# Shaping a minibinder against an HpaII family endonuclease

The target was an HpaII family restriction endonuclease from Microcystis, or possibly one domain of it.

Target sequence: MGIIDTKRDQHDNFSFSIKSKLGQPPTIFNAGRRTVFIYRIESNNNLDILKLKELKSATKILITIRGQCQIVFDELKTREFTNTFYRNLILIDDSMPIIVANLLLNAYSGENNKSIIKLHEKMTMDNPCGYELQNVGEIYERKIKNFLTDITLGLKASEDWKKDNTPNGFLVVTKNGEVLSYYLLDRKTFEDCLFTQTKLDVPSRTRHDYGTIYQEEGNYYIKLCLQVRFR

Starting 75-residue minibinder: MRKVRNILDLPKGSKELPKVIKLVIKHVKKLFNVKAVEFPESSLRDIGDDDPDDDDPNDPDQIITYVLPLYLIPN

The two are predicted to dock like this:
């Protein structure tokens, strides 16, 4: 009731981002050419790249090489390739590239449940930022919620993220025709919905040079693409 | 006149747009406690596909972004 006050100045405007579940679950962040994270594949042995490319699935490739290779997030190459997207992630949190890279690698590496909640559990065990503090899960949860909030409010890879002219909230049109309102002013409800109700998408096959191993300057790499969707 | 500006993403070719608009109008009318909500069909805008090279590797369907301005008519 106090969230919405329609008796304000006649210039008050509200804006919503509408997410419809009447069809497929909607995205909150769409994949694109620049929404990628680059990982270096470190191995003592030569990889048979042609054989690995025959798998046509990033997940199959990653499962095949695990145990033989260390897969390491290459933050510098990611920054150089993505530019604007990387800058936007840093605006959320200095560690956001590392955090999202961990979520994404785990999702691609055969984690059966790609929900944000389950990926957060795995991240807490991995501790990719190396925190030596109590309750690291709460630290990661806070940062993931900040990330989910900003992508829901309009953070994109194609333009600088300025956090102005953002929607006041979002509406979910449910399969049964109910419409649910989530307001940025009710921050906890807003963030908890995103954290509990979203997942990462993993494609079933490679596309172009995404999700397959390539060689550059004597090193092996793989690009994994980010997309976030309602469950 | 007061306005609620909405952004809606749907897959290209989706049949759900009229139902989404109807449900949102009903909801906004209740939410703002107004006599009526107007949506001039001529004000429907799609932003379209902004870059063919931004094709979604995880979801090959194109996404059409609609701008839905709703105008609030007070009691």
């Amino acid at each position: 009731m106090g969230i919405i006050d329609t008796k304000r100045d006649q210039h008050d405007n509200f804006s919503f981002s509408i997410k419809s579940k009447l069809g497929q679950p909607p995205t909150i962040f769409n994949a694109g050419r620049r929404t990628v994270f680059i990982y270096r594949i470190e191995s003592n042995n030569n990889l048979d790249i042609l054989k690995l490319k025959e798998l046509k699935s990033a997940t199959k490739i990653l499962i095949t090489i695990r145990g033989q290779c260390q897969i390491v997030f290459d933050e510098l190459k990611t920054r150089e390739f993505t530019n604007t997207f990387y800058r936007n992630l840093i605006l959320i949190d200095d560690s956001m590239p590392i955090i999202v890279a961990n979520l994404l690698l785990n999702a691609y590496s055969g984690e059966n449940n790609k929900s944000i909640i389950k990926l957060h559990e795995k991240m807490t065990m991995d501790n990719p930022c190396g925190y030596e503090l109590q309750n690291v899960g709460e630290i990661y949860e806070r940062k993931i919620k900040n990330f989910l909030t900003d992508i829901t409010l309009g953070l994109k890879a194609s333009e600088d993220w300025k956090k102005d002219n953002t929607p006041n909230g979002f509406l979910v049109v449910t399969k049964n025709g109910e419409v649910l309102s989530y307001y940025l002013l009710d921050r906890k409800t807003f963030e908890d919905c995103l954290f509990t109700q979203t997942k990462l998408d993993v494609p079933s096959r490679t596309r172009h040079d995404y999700g397959t191993i390539y060689q550059e300057e004597g090193n092996y790499y793989i690009k994994l693409c980010l997309q976030v969707r309602f469950r | 006149m007061r306005k609620v500006r909405n952004i809606l993403d749907l897959p290209k070719g989706s049949k759900e747009l009229p139902k989404v608009i109807k449900l949102v109008i009903k909801h906004v009318k209740k939410l703002f406690n107004v006599k009526a909500v107007e949506f001039p069909e001529s004000s429907l805008r799609d932003i379209g596909d902004d870059d063919p090279d931004d094709d979604d590797p995880n979801d090959p369907d194109q996404i059409i972004t609609y701008v839905l301005p709703l105008y609030l008519i007070p009691n």

The site centred on a target strand running from F14 to S20. The binder's first strand paired with it through backbone hydrogen bonds, while the binder's first helix covered target F14, F16 and I18 and reached L22, L171 and V179.

Every structure here, and every gain, loss or unchanged result, was estimated by computation rather than measured. Each variant was built from the best design so far, called the reference, and compared with it.

## 1. I7K, E16D and L31E

Predicted binding by the I7K, E16D and L31E variant trailed far behind that of the reference. Originally, binder I7 made backbone hydrogen bonds with target F16 and I18, binder E16 hydrogen-bonded to target S20 and G23, and binder L31 rested on target F16. The variant could not be placed reliably, so this result alone did not identify the harmful replacement. It was discarded.

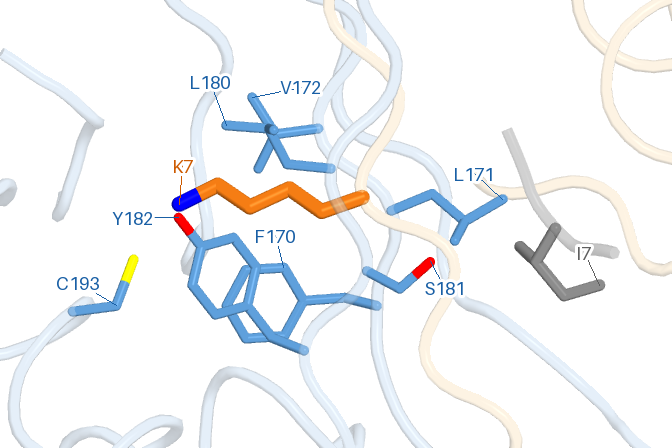
I7K, with the variant laid onto the earlier pose, showing the old side chain in gray, the new in orange, and target residues including L171, S181 and Y182 in blue. The close-ups each come from a single predicted structure, whose polar contacts are dashed; the text counts only contacts that most of the models share.

## 2. R5T, V24Y and D54T

With R5T, V24Y and D54T, modelled binding was severely impaired. Binder R5 had paired with the backbone of target F14 and F16, binder V24 had lain against target I18, and binder D54 had only grazed target R33. No dependable complex emerged. A bulky tyrosine may have crowded the space between helix and target, but it was not tested alone. The starting design remained the reference.

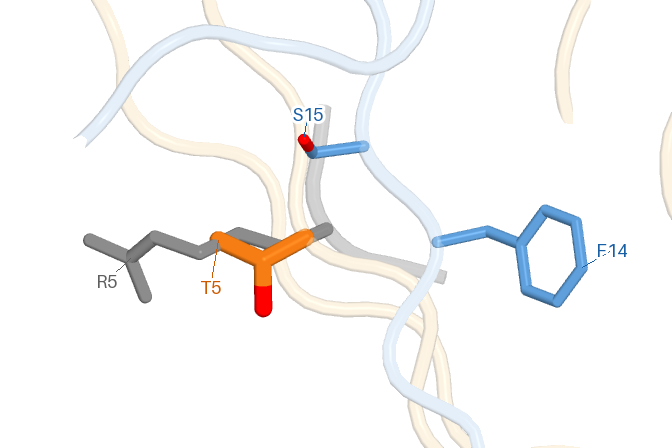
Binder R5T beside target F14 and S15.

## 3. R2Q and N33G

For R2Q with N33G, the prediction was essentially no change in affinity. Binder position 2 brushed target D12 and N13 before and Q10 and D12 after, while position 33 never held a stable contact. The binder shifted, and its acidic loop gained hydrogen bonds to target R33 and H208 and a salt bridge to R207. These additions brought no evident benefit, and the variant was not kept.

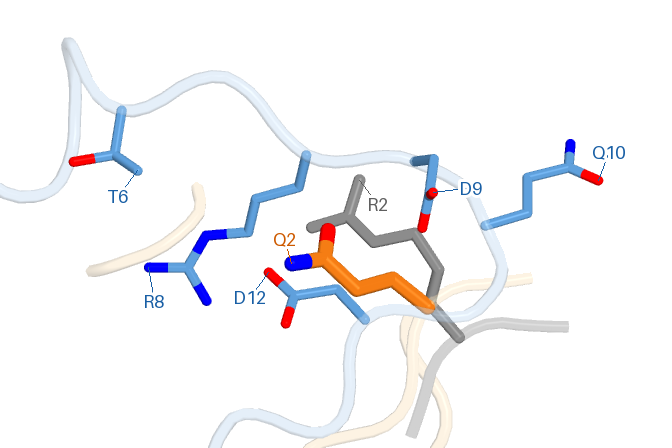
Binder R2Q near target R8, Q10 and D12.

## 4. I7K

The computed effect of I7K alone was a large reduction in binding. Binder I7 had paired with target F16 and I18, whereas the variant had no credible bound arrangement and was dropped. Lysine can make the same backbone hydrogen bonds, so the hydrophobic isoleucine side chain probably helped hold the strand in position. This replacement was sufficient to explain variant 1, though that did not clear the other two.

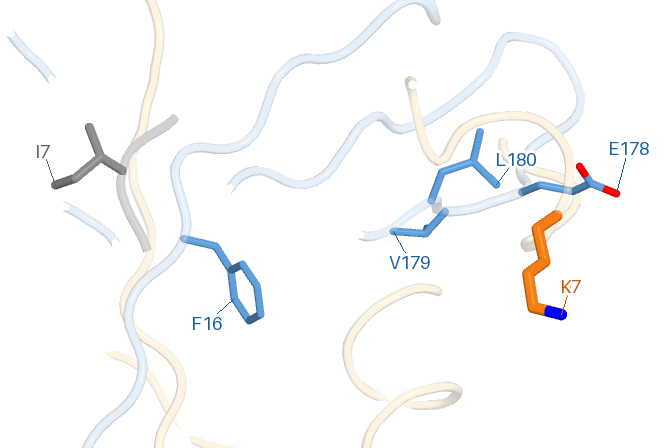
Binder I7K, laid onto the earlier pose, with target F16, E178, V179 and L180.

## 5. L31E and D49E

Predicted binding by the L31E and D49E variant surpassed that of the reference. Binder L31 had rested on target F16. In a shifted pose, E31 formed a salt bridge with target R8, lay against R8 and Y183, and hydrogen-bonded to R8, S181 and Y183. Binder F32 also gained packing with target R8 and F16, while position 49 made no lasting contact in either form.

Glutamate plausibly suited this spot because the hydrophobic patch ended in a rim of positive charge and hydroxyl groups, although its contribution was not isolated. Both replacements were carried forward.

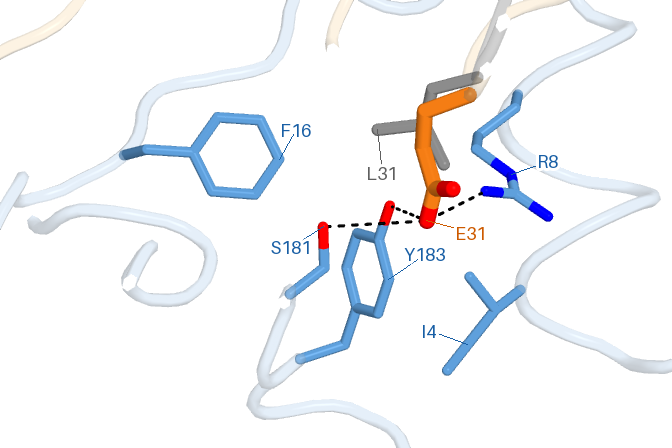
Binder L31E among target R8, F16, S181 and Y183.

## 6. E16Q and D53V

Under E16Q and D53V, expected binding was impaired. Binder Q16 kept the contacts with target S20 and L22 but lost the hydrogen bond to the G23 backbone. Binder D53 had engaged target R33 and formed a salt bridge with R34, whereas valine merely skimmed the surface. Binder D59 gained polar contacts, but E31 lost some with target R8. Removing an acid beside arginines was a plausible cost, though not separable from E16Q. Neither was retained.

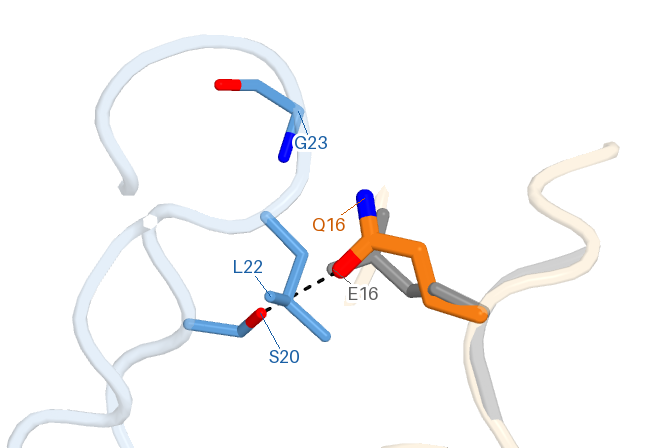
Binder E16Q with target S20, L22 and G23.

## 7. E16D

For E16D, the predicted outcome was about the same affinity. The shorter aspartate still touched target L22 but gave up the hydrogen bonds to S20 and G23, suggesting that they contributed little, as is common where water competes for polar groups. This also made D53V the likelier source of the previous loss. The reference was unchanged.

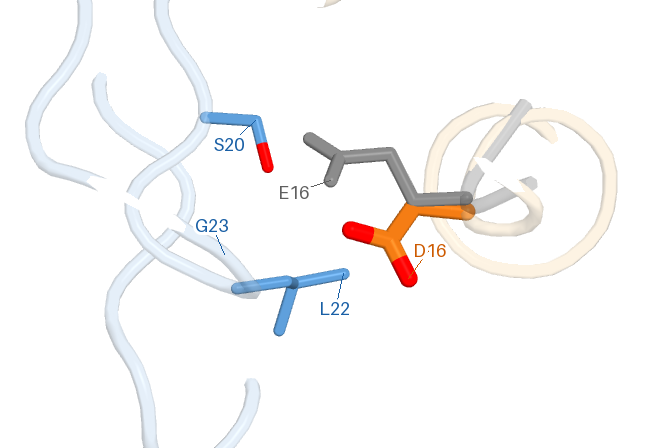
Binder E16D with target S20, L22 and G23.

## 8. D9N and L23K

Judged against the reference, D9N with L23K reduced computed binding. Binder D9 had formed a salt bridge with target K19, which neutral asparagine hardly contacted. Binder L23 had lain against target L22 and G177, while lysine met V173 and G177. Either the lost charge pair or the new charge beside a nonpolar surface could have been responsible. Both were left behind.

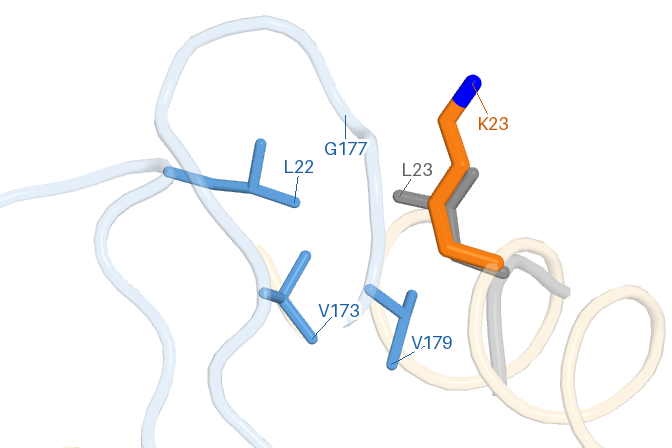
Binder L23K near target L22, V173, G177 and V179.

## 9. G48T

The G48T variant was predicted to bind better than the reference. Neither glycine nor threonine at this loop position made a persistent target contact. However, neighbouring binder E49 gained a salt bridge with target K156, while also approaching the like-charged E159, and binder D51 lost its hydrogen bond to target R33. Threonine restricts the backbone more than glycine does, so it may have helped indirectly by shaping the loop. This variant became the reference.

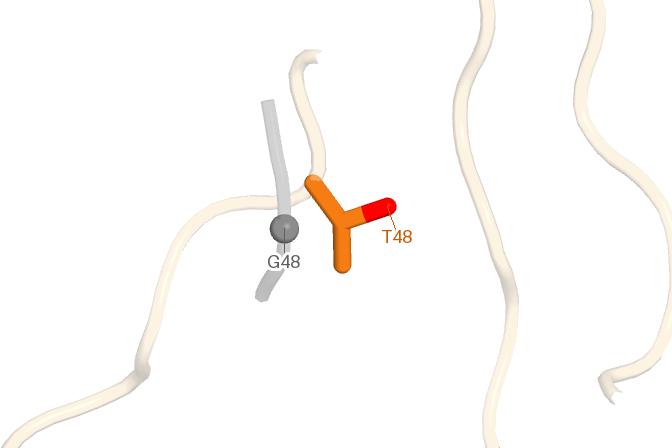
Binder G48T, with no target residue near enough to be drawn.

## 10. E16D, Q62N and I63K

With E16D, Q62N and I63K, modelled binding improved. Binder I63 had simply rested on target N30; lysine kept that contact and added a hydrogen bond, despite lying near the positive target K19. Binder D16 again lost the bond to target S20, and position 62 had no stable contact before or after. Elsewhere, binder D9 extended the backbone pairing at target I18, and binder D61 exchanged a hydrogen bond to target S204 for one to Q227.

Since E16D had earlier been neutral, the gain probably arose at position 62 or 63. All three replacements were kept.

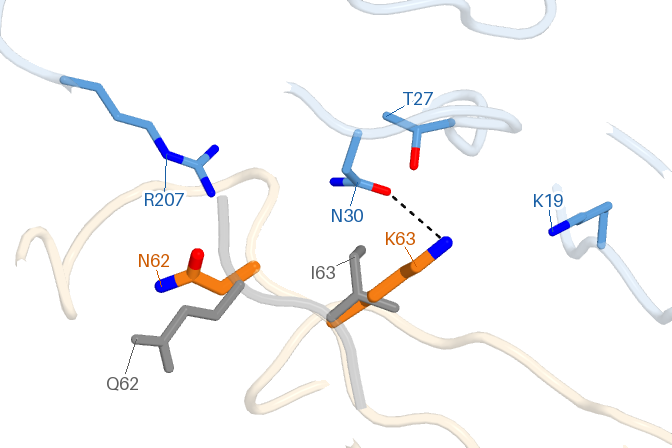
Binder I63K and Q62N with target K19, T27, N30 and R207.

## 11. N6S and L8E

For N6S with L8E, the prediction was a large loss of affinity. Binder N6 and L8 had both packed against target I18, and the variant yielded no trustworthy pose. Shortening one side chain and charging the other probably stripped cover from this hydrophobic residue. The pair was rejected.

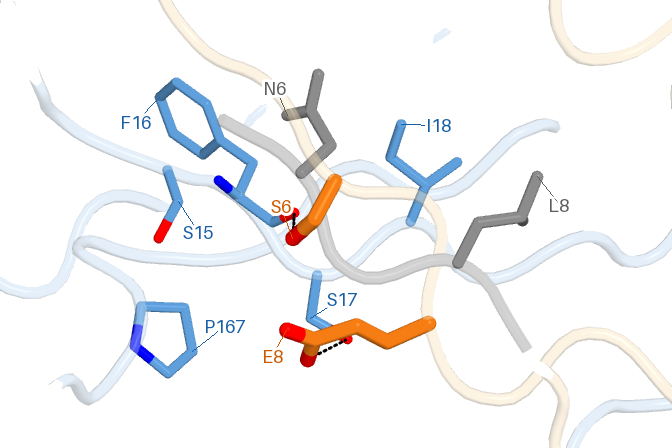
Binder N6S and L8E near target F16, S17, I18 and P167.

## 12. N6Q, E31D and D56F

The combined effect of N6Q, E31D and D56F was a reduction in expected binding. Binder Q6 added target F16 to its contact with I18, and binder F56 lay against target T206, R207 and H208, where aspartate had made only glancing contact. However, the shorter D31 lost the salt bridge and packing with target R8, though it hydrogen-bonded to S181 and Y183. Binder D9 also lost its backbone pairing. These losses may have outweighed the added packing, and the reference stood.

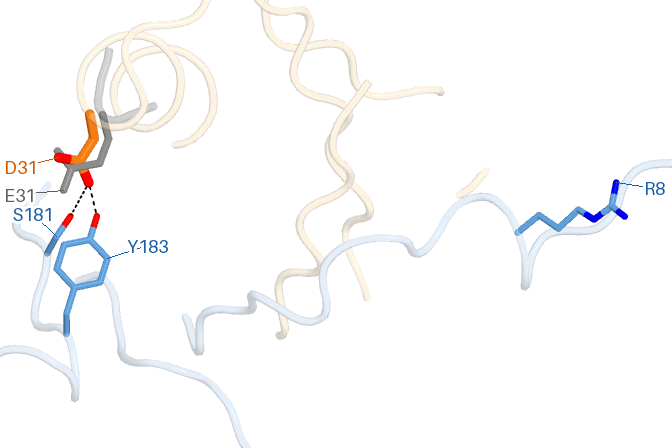
Binder E31D with target R8, S181 and Y183.

## 13. L8H

Predicted binding by the L8H variant fell far short of the reference. Binder L8 had packed against target I18, and with histidine no reliable complex was obtained. Together with variant 11, this suggested that position 8 needed an aliphatic side chain, for which neither a polar ring nor an acid could substitute. Leucine stayed.

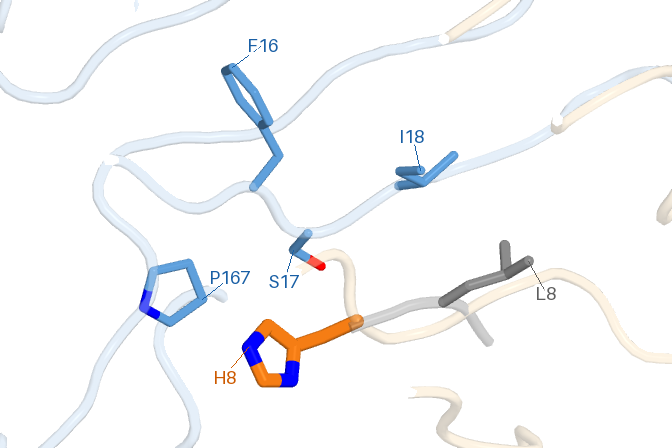
Binder L8H near target F16, S17, I18 and P167.

## 14. D16W, D56T and D61T

Under D16W, D56T and D61T, computed binding was greatly impaired. Binder D16 had touched target L22, and binder D56 had only brushed target T206 and R207. Binder D61 had been more deeply engaged, with a salt bridge to target R229 and hydrogen bonds to Q227 and N30. Its loss was a reasonable suspect, but the variant could not be positioned with confidence, and the bulky tryptophan might also have interfered. None was adopted.

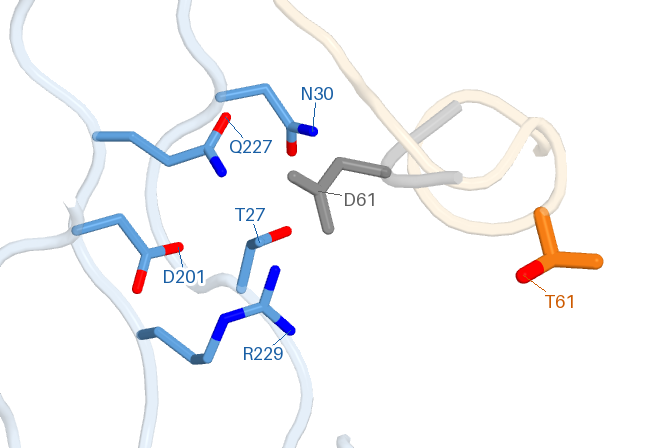
Binder D61T, laid onto the earlier pose, with target T27, N30, D201, Q227 and R229.

## 15. D51E

For D51E, the predicted outcome was no appreciable change in affinity. Neither acid held a consistent contact with the target, so the extra length probably mattered little. Binder K63 lost its packing against target N30 without evident cost. The reference was retained.

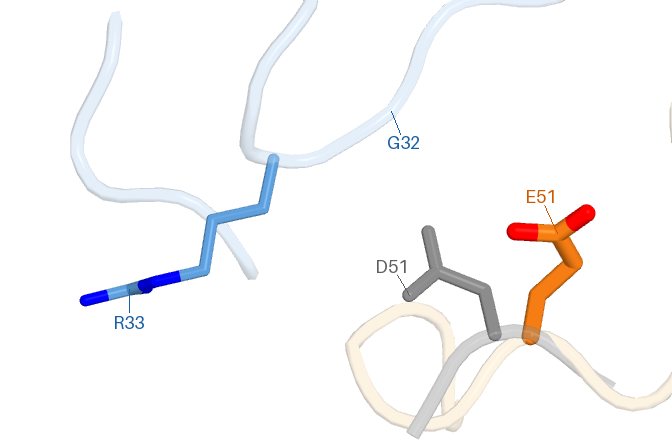
Binder D51E near target G32 and R33.

## What this target wants from a binder

The best design was variant 10, which carried E16D, L31E, G48T, D49E, Q62N and I63K. It was predicted to bind far better than the starting design, with a confidently modelled interface.

Final sequence: MRKVRNILDLPKGSKDLPKVIKLVIKHVKKEFNVKAVEFPESSLRDITEDDPDDDDPNDPDNKITYVLPLYLIPN

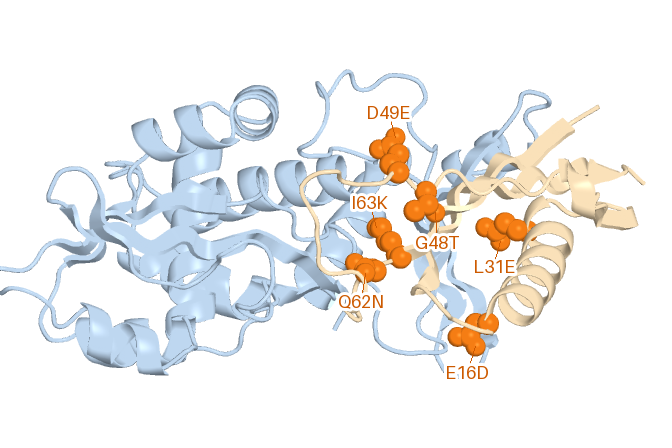
The whole final complex, with the target in pale blue, the binder in pale orange and side chains that differ from the start as orange spheres.

Above all, the predictions favored an intact binder strand, from K3 to D9, paired with target F14, F16 and I18. Hydrophobic I7 and L8 were especially sensitive, as I7K and L8H each caused a large predicted loss alone. Binder V4, V24 and F32 supplied further nonpolar cover, and H27 reached target L171, V179 and S181.

Around that core, the favored designs matched binder acids to target bases: D9 to K19, E31 to R8, E49 to K156, D53 to R34, D59 to R207 and D61 to R229. They also had lysine at 63 hydrogen-bonding to target N30. None of these side chains was tested alone, whereas threonine at 48 helped by itself, perhaps through loop shape.

The predictions argued against charged or polar side chains at 7 and 8 and, less certainly, against bulk at 24, shortening E31, or removing the acids at 9, 53 and 61. Positions 2, 33 and 51 tolerated the replacements tried, and position 16 accepted either acid.